# Side-chain swaps in a minibinder against a Thoeris ThsB protein

The starting design is a 90-residue minibinder that cannot be placed reliably on its target, a Thoeris ThsB TIR-like domain-containing protein from Gammaproteobacteria. All structures and binding outcomes here are computer predictions, not measurements.

Target sequence: MNIFVSYTTRDDNVDKTLLESISEIVSLYGHCYIDLLHNTEKDKQRHVEFMLSQANLLILIASNSIFTSKWVQWELSEAKRCCIPIIIVDAKSDMSNILKNLKSILTSNSYLSS

Starting binder: MPKHLTLFLNGGLLLIVQEISENKYFISYFSNKKGGIVSEKKYSKKKAEKVKKEVEKDIENADEDLGVIEFKSKKELDKKFKKIEKILKE

Modelled complex:
Amino acid sequence: MNIFVSYTTRDDNVDKTLLESISEIVSLYGHCYIDLLHNTEKDKQRHVEFMLSQANLLILIASNSIFTSKWVQWELSEAKRCCIPIIIVDAKSDMSNILKNLKSILTSNSYLSS
Amino acid sequence: MPKHLTLFLNGGLLLIVQEISENKYFISYFSNKKGGIVSEKKYSKKKAEKVKKEVEKDIENADEDLGVIEFKSKKELDKKFKKIEKILKE
């Protein structure tokens, strides 16, 4: 199961430390892709497009600035076109609460129980 | 395969309605105003269709590639969000 994580670092609470913790949790459920952590390709945009096309699930780290991120907007639009399920993790709070929300959603989500 | 029924992203509101399987719908929304609401609960086809009908005109006016819908004011956005919440609670 390939899991694509969509996010923006425009909000200070969405940083590399948070993304590393998210990766550790999500990796228990499938193959996690977070562009900031896992993209080593020269053509970063093409690699993101490929990884998204291979995804079985998109997890959106929903912070306030997702509405001004064209990157996030594009990823959501692509997931819609490819019929990739989207789940939303509320990321308006501190890291501890965000990770708690993520764990709760992952344990209750039927897409992950196959 | 799951099918997206609605994807809405505009004016600080994100709404996603997805058909997970026959008669099972996943409805999610998020707002950047006053503590976003994230719903990962599955809703009946009837509730999902009511939400879709509530946003149907907005979807018709959306940018085809991005699914972006503009609201004229914060007041109009809040009205729409409140109607959706009412449907989801029923």
């Amino acid at each position: 199961m390939n899991i694509f994580v969509s996010y923006t670092t425009r909000d200070d609470n969405v940083d590399k430390t948070l993304l590393e913790s998210i990766s550790e949790i999500v990796s228990l459920y499938g193959h996690c892709y977070i562009d900031l952590l896992h993209n080593t390709e020269k053509d970063k945009q093409r690699h993101v497009e490929f990884m998204l096309s291979q995804a079985n699930l998109l997890i959106l780290i929903a912070s306030n600035s997702i509405f001004t991120s064209k990157w996030v907007q594009w990823e959501l639009s692509e997931a819609k076109r490819c019929c990739i399920p989207i789940i939303i993790v509320d990321a308006k709070s501190d890291m501890s609460n965000i990770l708690k929300n993520l764990k709760s959603i992952l344990t209750s989500n039927s897409y992950l129980s196959s | 395969m799951p099918k997206h029924l609605t994807l809405f992203l505009n004016g600080g509101l994100l709404l996603i309605v997805q058909e997970i399987s026959e008669n099972k719908y996943f409805i999610s929304y998020f707002s950047n105003k006053k503590g976003g609401i994230v719903s990962e609960k599955k809703y009946s086809k009837k509730k999902a269709e009511k939400v879709k009908k509530e946003v149907e005109k907005d979807i018709e006016n959306a940018d085809e590639d991005l699914g972006v819908i503009e609201f004229k004011s914060k007041k109009e956005l809040d009205k729409k969000f409140k109607k959706i919440e009412k449907i989801l609670k029923e």

Each round makes swaps in the best design so far. Residues belong to the binder unless assigned to the target.

## Round 1

Swapping leucine 9 to phenylalanine and leucine 14 to methionine hurts predicted binding. The sites lie in a loop and strand 2, but neither design docks reliably, so no contact explains the loss.

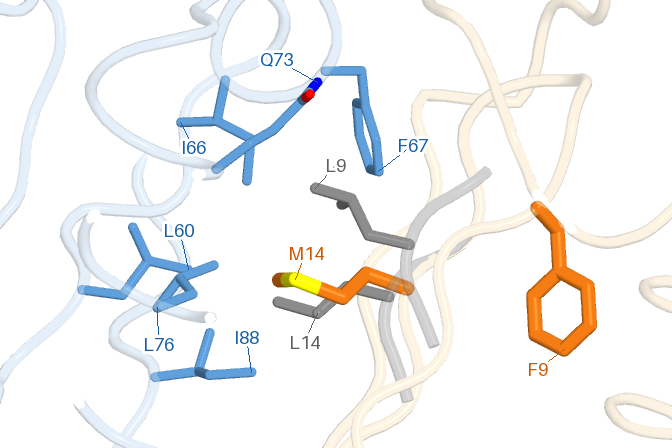
Leucine 9 to phenylalanine and leucine 14 to methionine (old side chains gray, new orange), with target Phe67, Gln73 and Leu76 (blue). Throughout, dashed lines are the polar contacts of just the one model drawn; the discussion ignores those that don't recur across predictions.

## Round 2

Given proline 2 to leucine and glutamine 18 to isoleucine, modelled binding drops. Both swaps make strands 1 and 2 more hydrophobic, yet the binder's placement remains uncertain.

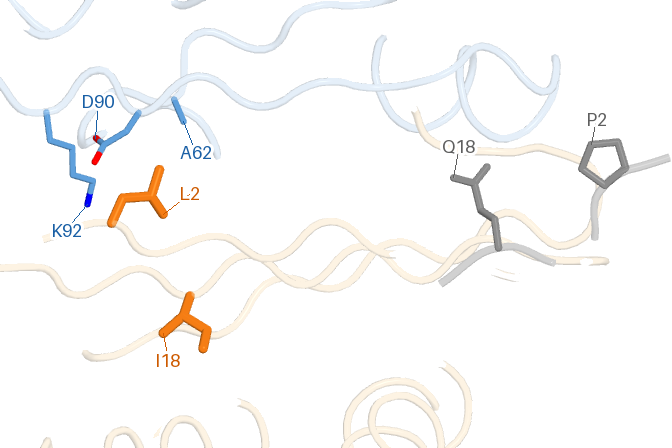
Proline 2 to leucine and glutamine 18 to isoleucine, overlaid in the new pose with target Ala62, Asp90 and Lys92.

## Round 3

The variant with glutamine 18 to leucine, lysine 42 to tyrosine and aspartate 65 to glutamine is predicted to bind less tightly than the starting design. Removing charges from strand 4 and a loop, along with a strand 2 amide, yields no defined interface.

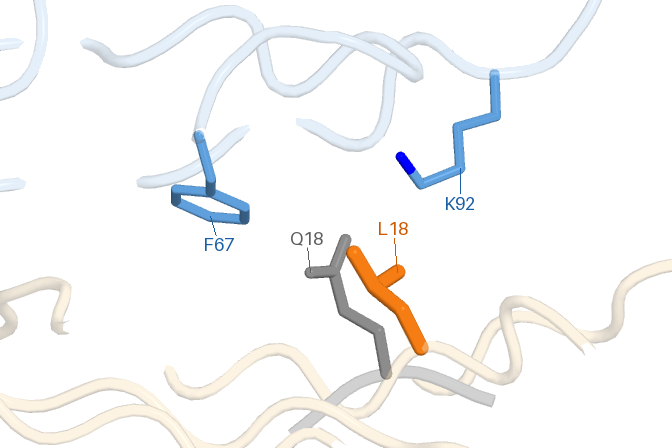
Glutamine 18 to leucine, overlaid in the new pose with target Phe67 and Lys92.

## Round 4

With leucine 14 to methionine and phenylalanine 30 to tryptophan, the modelled complex seems more loosely bound. Strand 3 gains a larger ring, but there are no dependable contacts to interpret. The starting design stands.

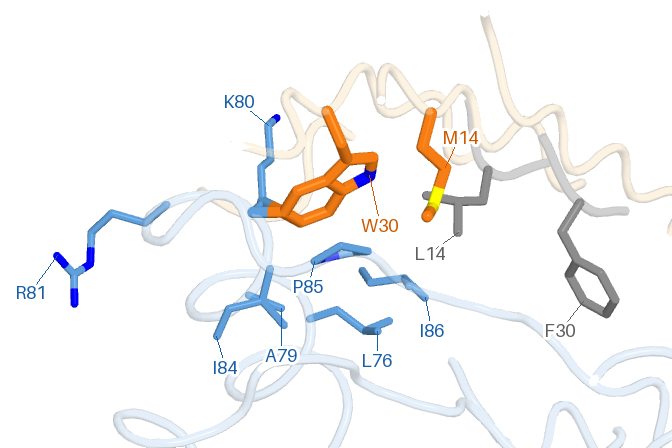
Phenylalanine 30 to tryptophan and leucine 14 to methionine, overlaid in the new pose with target Leu76, Lys80 and Ile86.

## Round 5

Swapping lysine 3 to isoleucine, leucine 9 to lysine and lysine 41 to glycine helps predicted binding, and all three swaps carry forward. The binder now docks in a defined way. Ile3 on strand 1 rests against target Lys80 and Cys83, Lys9 grazes target Phe67 and Gln73, and Gly41 on strand 4 makes no lasting contact.

Isoleucine plausibly suits the hydrocarbon stem of target Lys80, whose charge could repel a lysine, although no swap is tested separately.

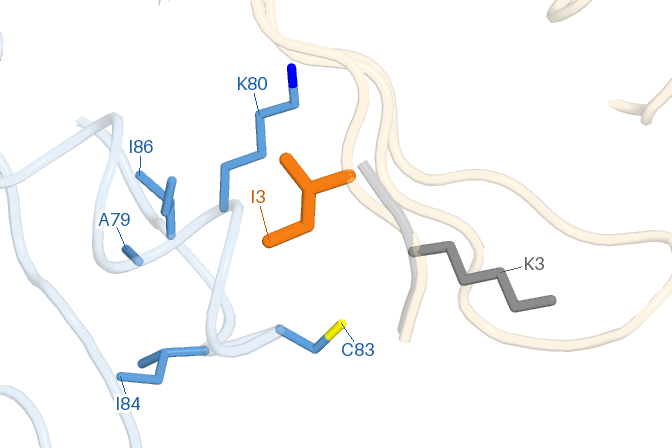
Lysine 3 to isoleucine, overlaid in the new pose with target Lys80 and Cys83.

## Round 6

Given isoleucine 3 to leucine, leucine 5 to tyrosine and asparagine 32 to tryptophan, predicted binding drops sharply. The defined placement is lost. Beforehand, Leu5 lies against target Leu76 and Lys80, beside the Ile3 patch, and loop residue Asn32 meets target Asn64 and Phe67. The new rings may be too bulky for these sites.

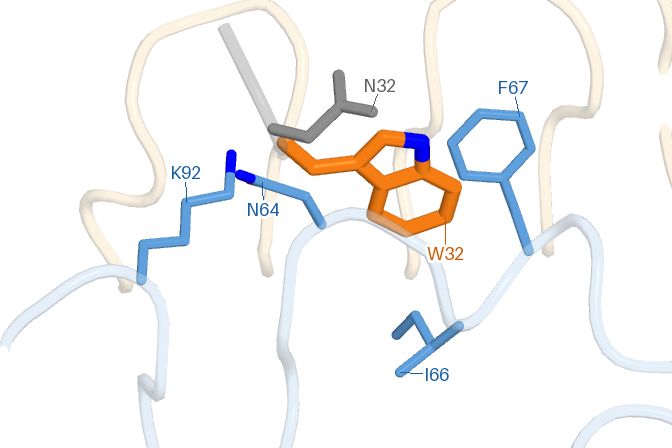
Asparagine 32 to tryptophan, with target Asn64, Phe67 and Lys92.

## Round 7

The variant with histidine 4 to tyrosine, leucine 7 to lysine and glycine 12 to valine is expected to bind far less tightly than the best design so far. It no longer docks reliably. His4 has no regular partner and Gly12 only brushes target Phe67, whereas Leu7 on strand 1 sits against target Phe67 and Gln73. Burying a charge there is a likely cost.

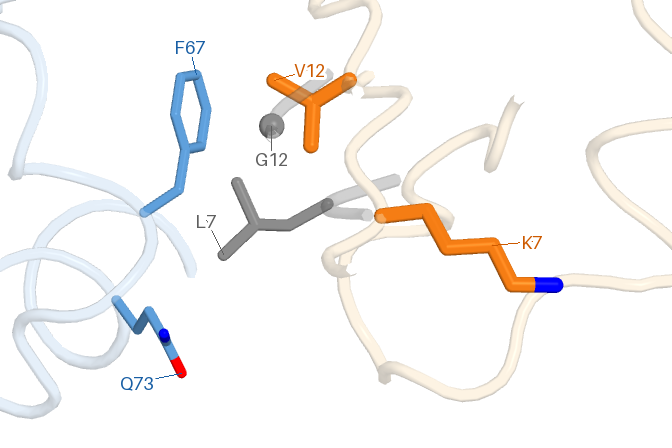
Leucine 7 to lysine and glycine 12 to valine, with target Phe67 and Gln73.

## Round 8

With lysine 24 to tyrosine, phenylalanine 26 to proline and glycine 36 to leucine, the computed complex seems much more loosely bound. Its arrangement becomes uncertain. Originally, Lys24 skims target Ser114, Phe26 leans on target Tyr111, and Gly36 makes a backbone hydrogen bond to target Lys92. Proline may disrupt strand 3, and leucine may distort a loop that relies on glycine's flexibility.

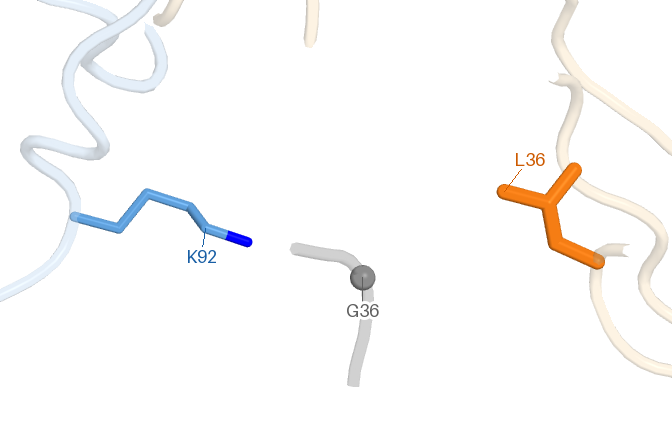
Glycine 36 to leucine, overlaid in the earlier pose with target Lys92.

## Round 9

Swapping phenylalanine 26 to isoleucine and aspartate 65 to threonine badly hurts predicted binding. No clear docking survives. Asp65 has no consistent contact at this stage, so suspicion falls on losing the ring that meets target Tyr111.

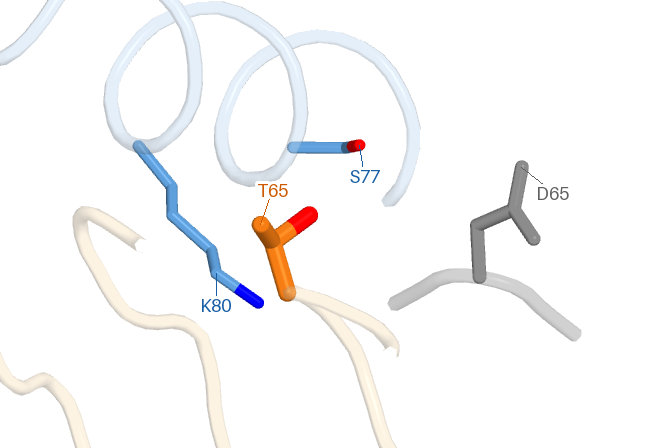
Aspartate 65 to threonine, overlaid in the earlier pose with target Ser77 and Lys80.

## Round 10

Given isoleucine 3 to lysine, lysine 42 to asparagine and aspartate 65 to leucine, modelled binding falls steeply. The binder has no settled position. Lys42 only grazes target Ser110, Tyr111 and Ser114 beforehand, so returning a positive charge beside target Lys80 seems the likelier cause.

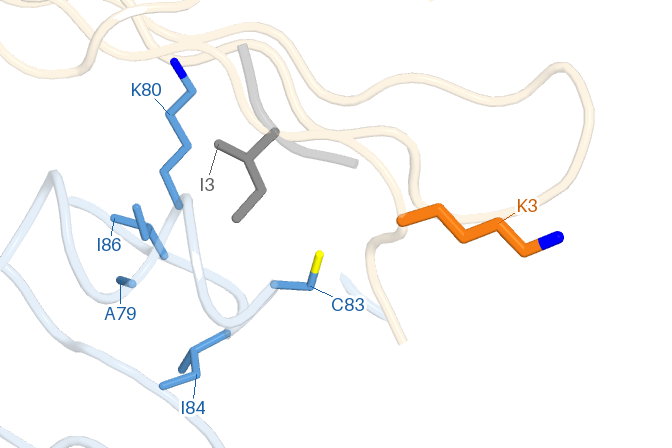
Isoleucine 3 to lysine, overlaid in the earlier pose with target Lys80 and Cys83.

## Round 11

The variant with glycine 12 to tyrosine, leucine 13 to isoleucine and glutamate 64 to histidine is predicted to bind much less tightly than the best design so far. Its placement is unresolved. Gly12 and Leu13 on strand 2 touch target Phe67 only lightly, and Glu64 has no stable partner, so the contacts do not explain such a large loss.

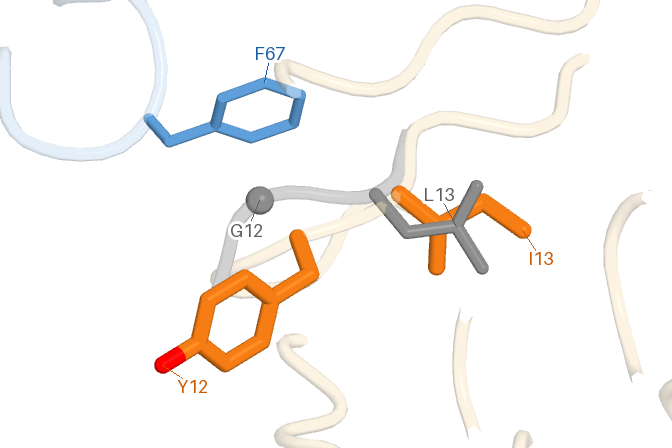
Glycine 12 to tyrosine and leucine 13 to isoleucine, with target Phe67.

## Round 12

With isoleucine 3 to lysine and valine 38 to isoleucine, the modelled complex seems far more loosely bound. Val38 on strand 4 fits against target Ile88 and Asp90, where an extra carbon might crowd. However, this is the second time that restoring Lys3 accompanies a loss of defined docking, which points toward position 3.

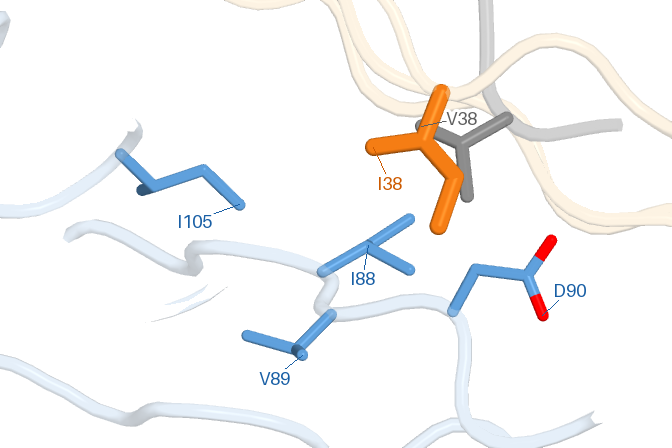
Valine 38 to isoleucine, with target Ile88 and Asp90.

## Round 13

Swapping phenylalanine 30 to tyrosine and leucine 66 to phenylalanine hurts computed binding. Tyr30 keeps most of the old ring's partners, including target Phe67 and Ile88, loses target Ser63, and adds a hydrogen bond to the backbone of target Ala62. In its loop, Phe66 meets target Gln73 and Ser77, as leucine does.

Nearby, Asn32 gains hydrogen bonds to target Lys92 but leaves target Asn64, and Ser31 loses its bond to that lysine. The new bonds may not repay the cost of burying a hydroxyl, though Phe66 could also be responsible.

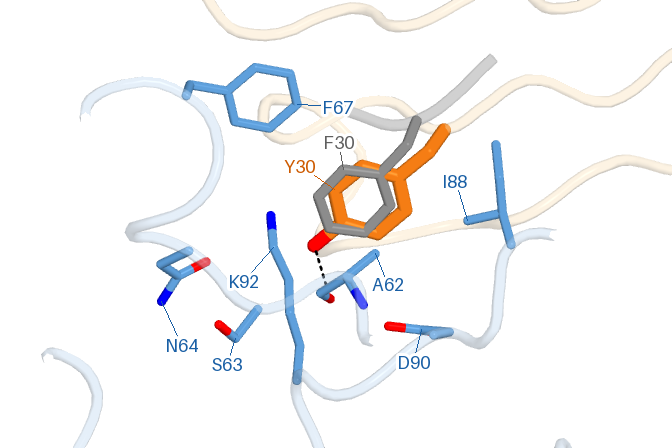
Phenylalanine 30 to tyrosine, with target Ala62, Phe67 and Ile88.

## Round 14

Given glycine 67 to proline and leucine 77 to phenylalanine, predicted binding rises, and both swaps are kept. Neither position holds a target contact before or after, while a backbone hydrogen bond to target Lys92 passes from Ser31 to Asn32. Proline may stiffen its loop, or phenylalanine may improve packing around helix 2.

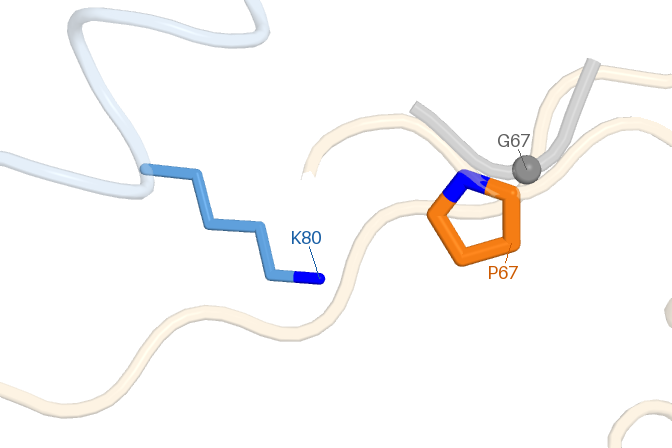
Glycine 67 to proline, with target Lys80.

## Round 15

The variant with proline 2 to serine, glycine 11 to tyrosine and lysine 82 to glutamate is expected to bind more tightly than the best design so far, and replaces it. These sites, in strand 1, a loop and helix 2, make no persistent target contact in either design, and Phe30 loses touch with target Ile66. The contacts leave the gain unexplained.

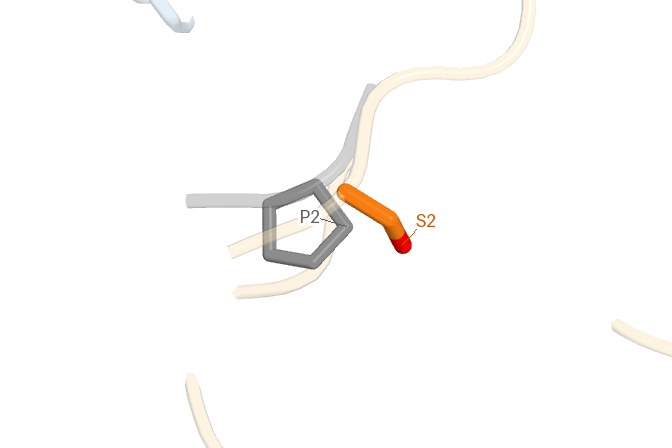
Proline 2 to serine, with no target residue near enough to draw.

## Round 16

With leucine 5 to lysine, leucine 7 to lysine and asparagine 32 to glutamate, the predicted complex seems far more loosely bound. Reliable docking disappears. The leucines cover target Leu76 and Phe67, nonpolar surfaces that probably suit lysine poorly. Asn32 hydrogen-bonds to the backbone of target Asn64, and the longer, charged glutamate may be unable to take over that role.

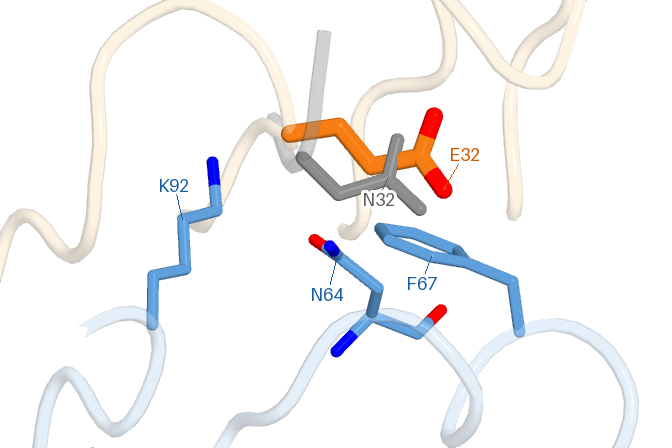
Asparagine 32 to glutamate, with target Asn64, Phe67 and Lys92.

## Round 17

Swapping lysine 33 to aspartate, isoleucine 37 to lysine and lysine 42 to threonine hurts predicted binding. Loop residue Ile37 rests on target Ile88 and Asp90, with a backbone hydrogen bond to the latter, and Lys37 retains none of this. Thr42 gives up target Ser114, while position 33 has no regular partner either way. Gains elsewhere, such as Leu14 reaching target Leu76, apparently do not compensate.

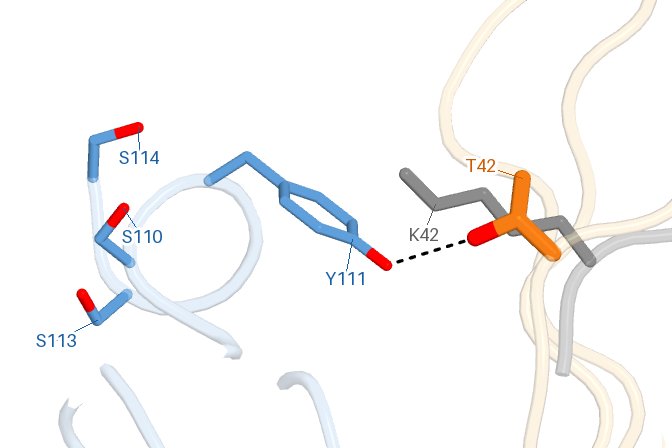
Lysine 42 to threonine, with target Ser110, Tyr111 and Ser114.

## The final design

The best design overall comes from round 15 and combines the swaps of rounds 5, 14 and 15. Its interface is confidently modelled, and its predicted binding is far better than that of the starting design.

Final binder: MSIHLTLFKNYGLLLIVQEISENKYFISYFSNKKGGIVSEGKYSKKKAEKVKKEVEKDIENADEDLPVIEFKSKKEFDKKFEKIEKILKE

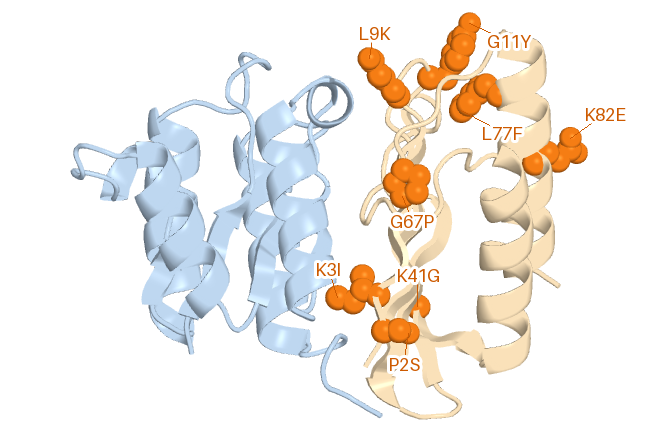
The final complex, with the target pale blue, the binder pale orange and side chains that differ from the start as orange spheres.

## What this target wants from a binder

The predictions favor nonpolar side chains along the binder's strands: Ile3 against target Lys80 and Cys83, Leu5 against target Leu76 and Lys80, Leu7 and Leu14 against target Phe67, and Ile16 against target Ile86 and Ile88. Phe30 spans target Ala62, Phe67, Ile88 and Lys92. From the loops, Ile37 covers target Ile88 and Asp90, and Leu66 meets target Gln73 and Ser77.

Neutral amides complement this packing, with Gln18 and Asn32 hydrogen-bonding to the target backbone at Ile86 and Asn64. Backbone hydrogen bonds also link Asn32, Ile37 and Asp65 to target Lys92, Asp90 and Lys80, respectively.

The predictions disfavor variants with lysine at 3, 5, 7 or 37, larger rings at 5, 30 or 32, glutamate at 32, or replacements for Gly12 and Phe26. They also suggest that positions outside the interface can help. Because every round combines swaps, each single-position preference remains an inference.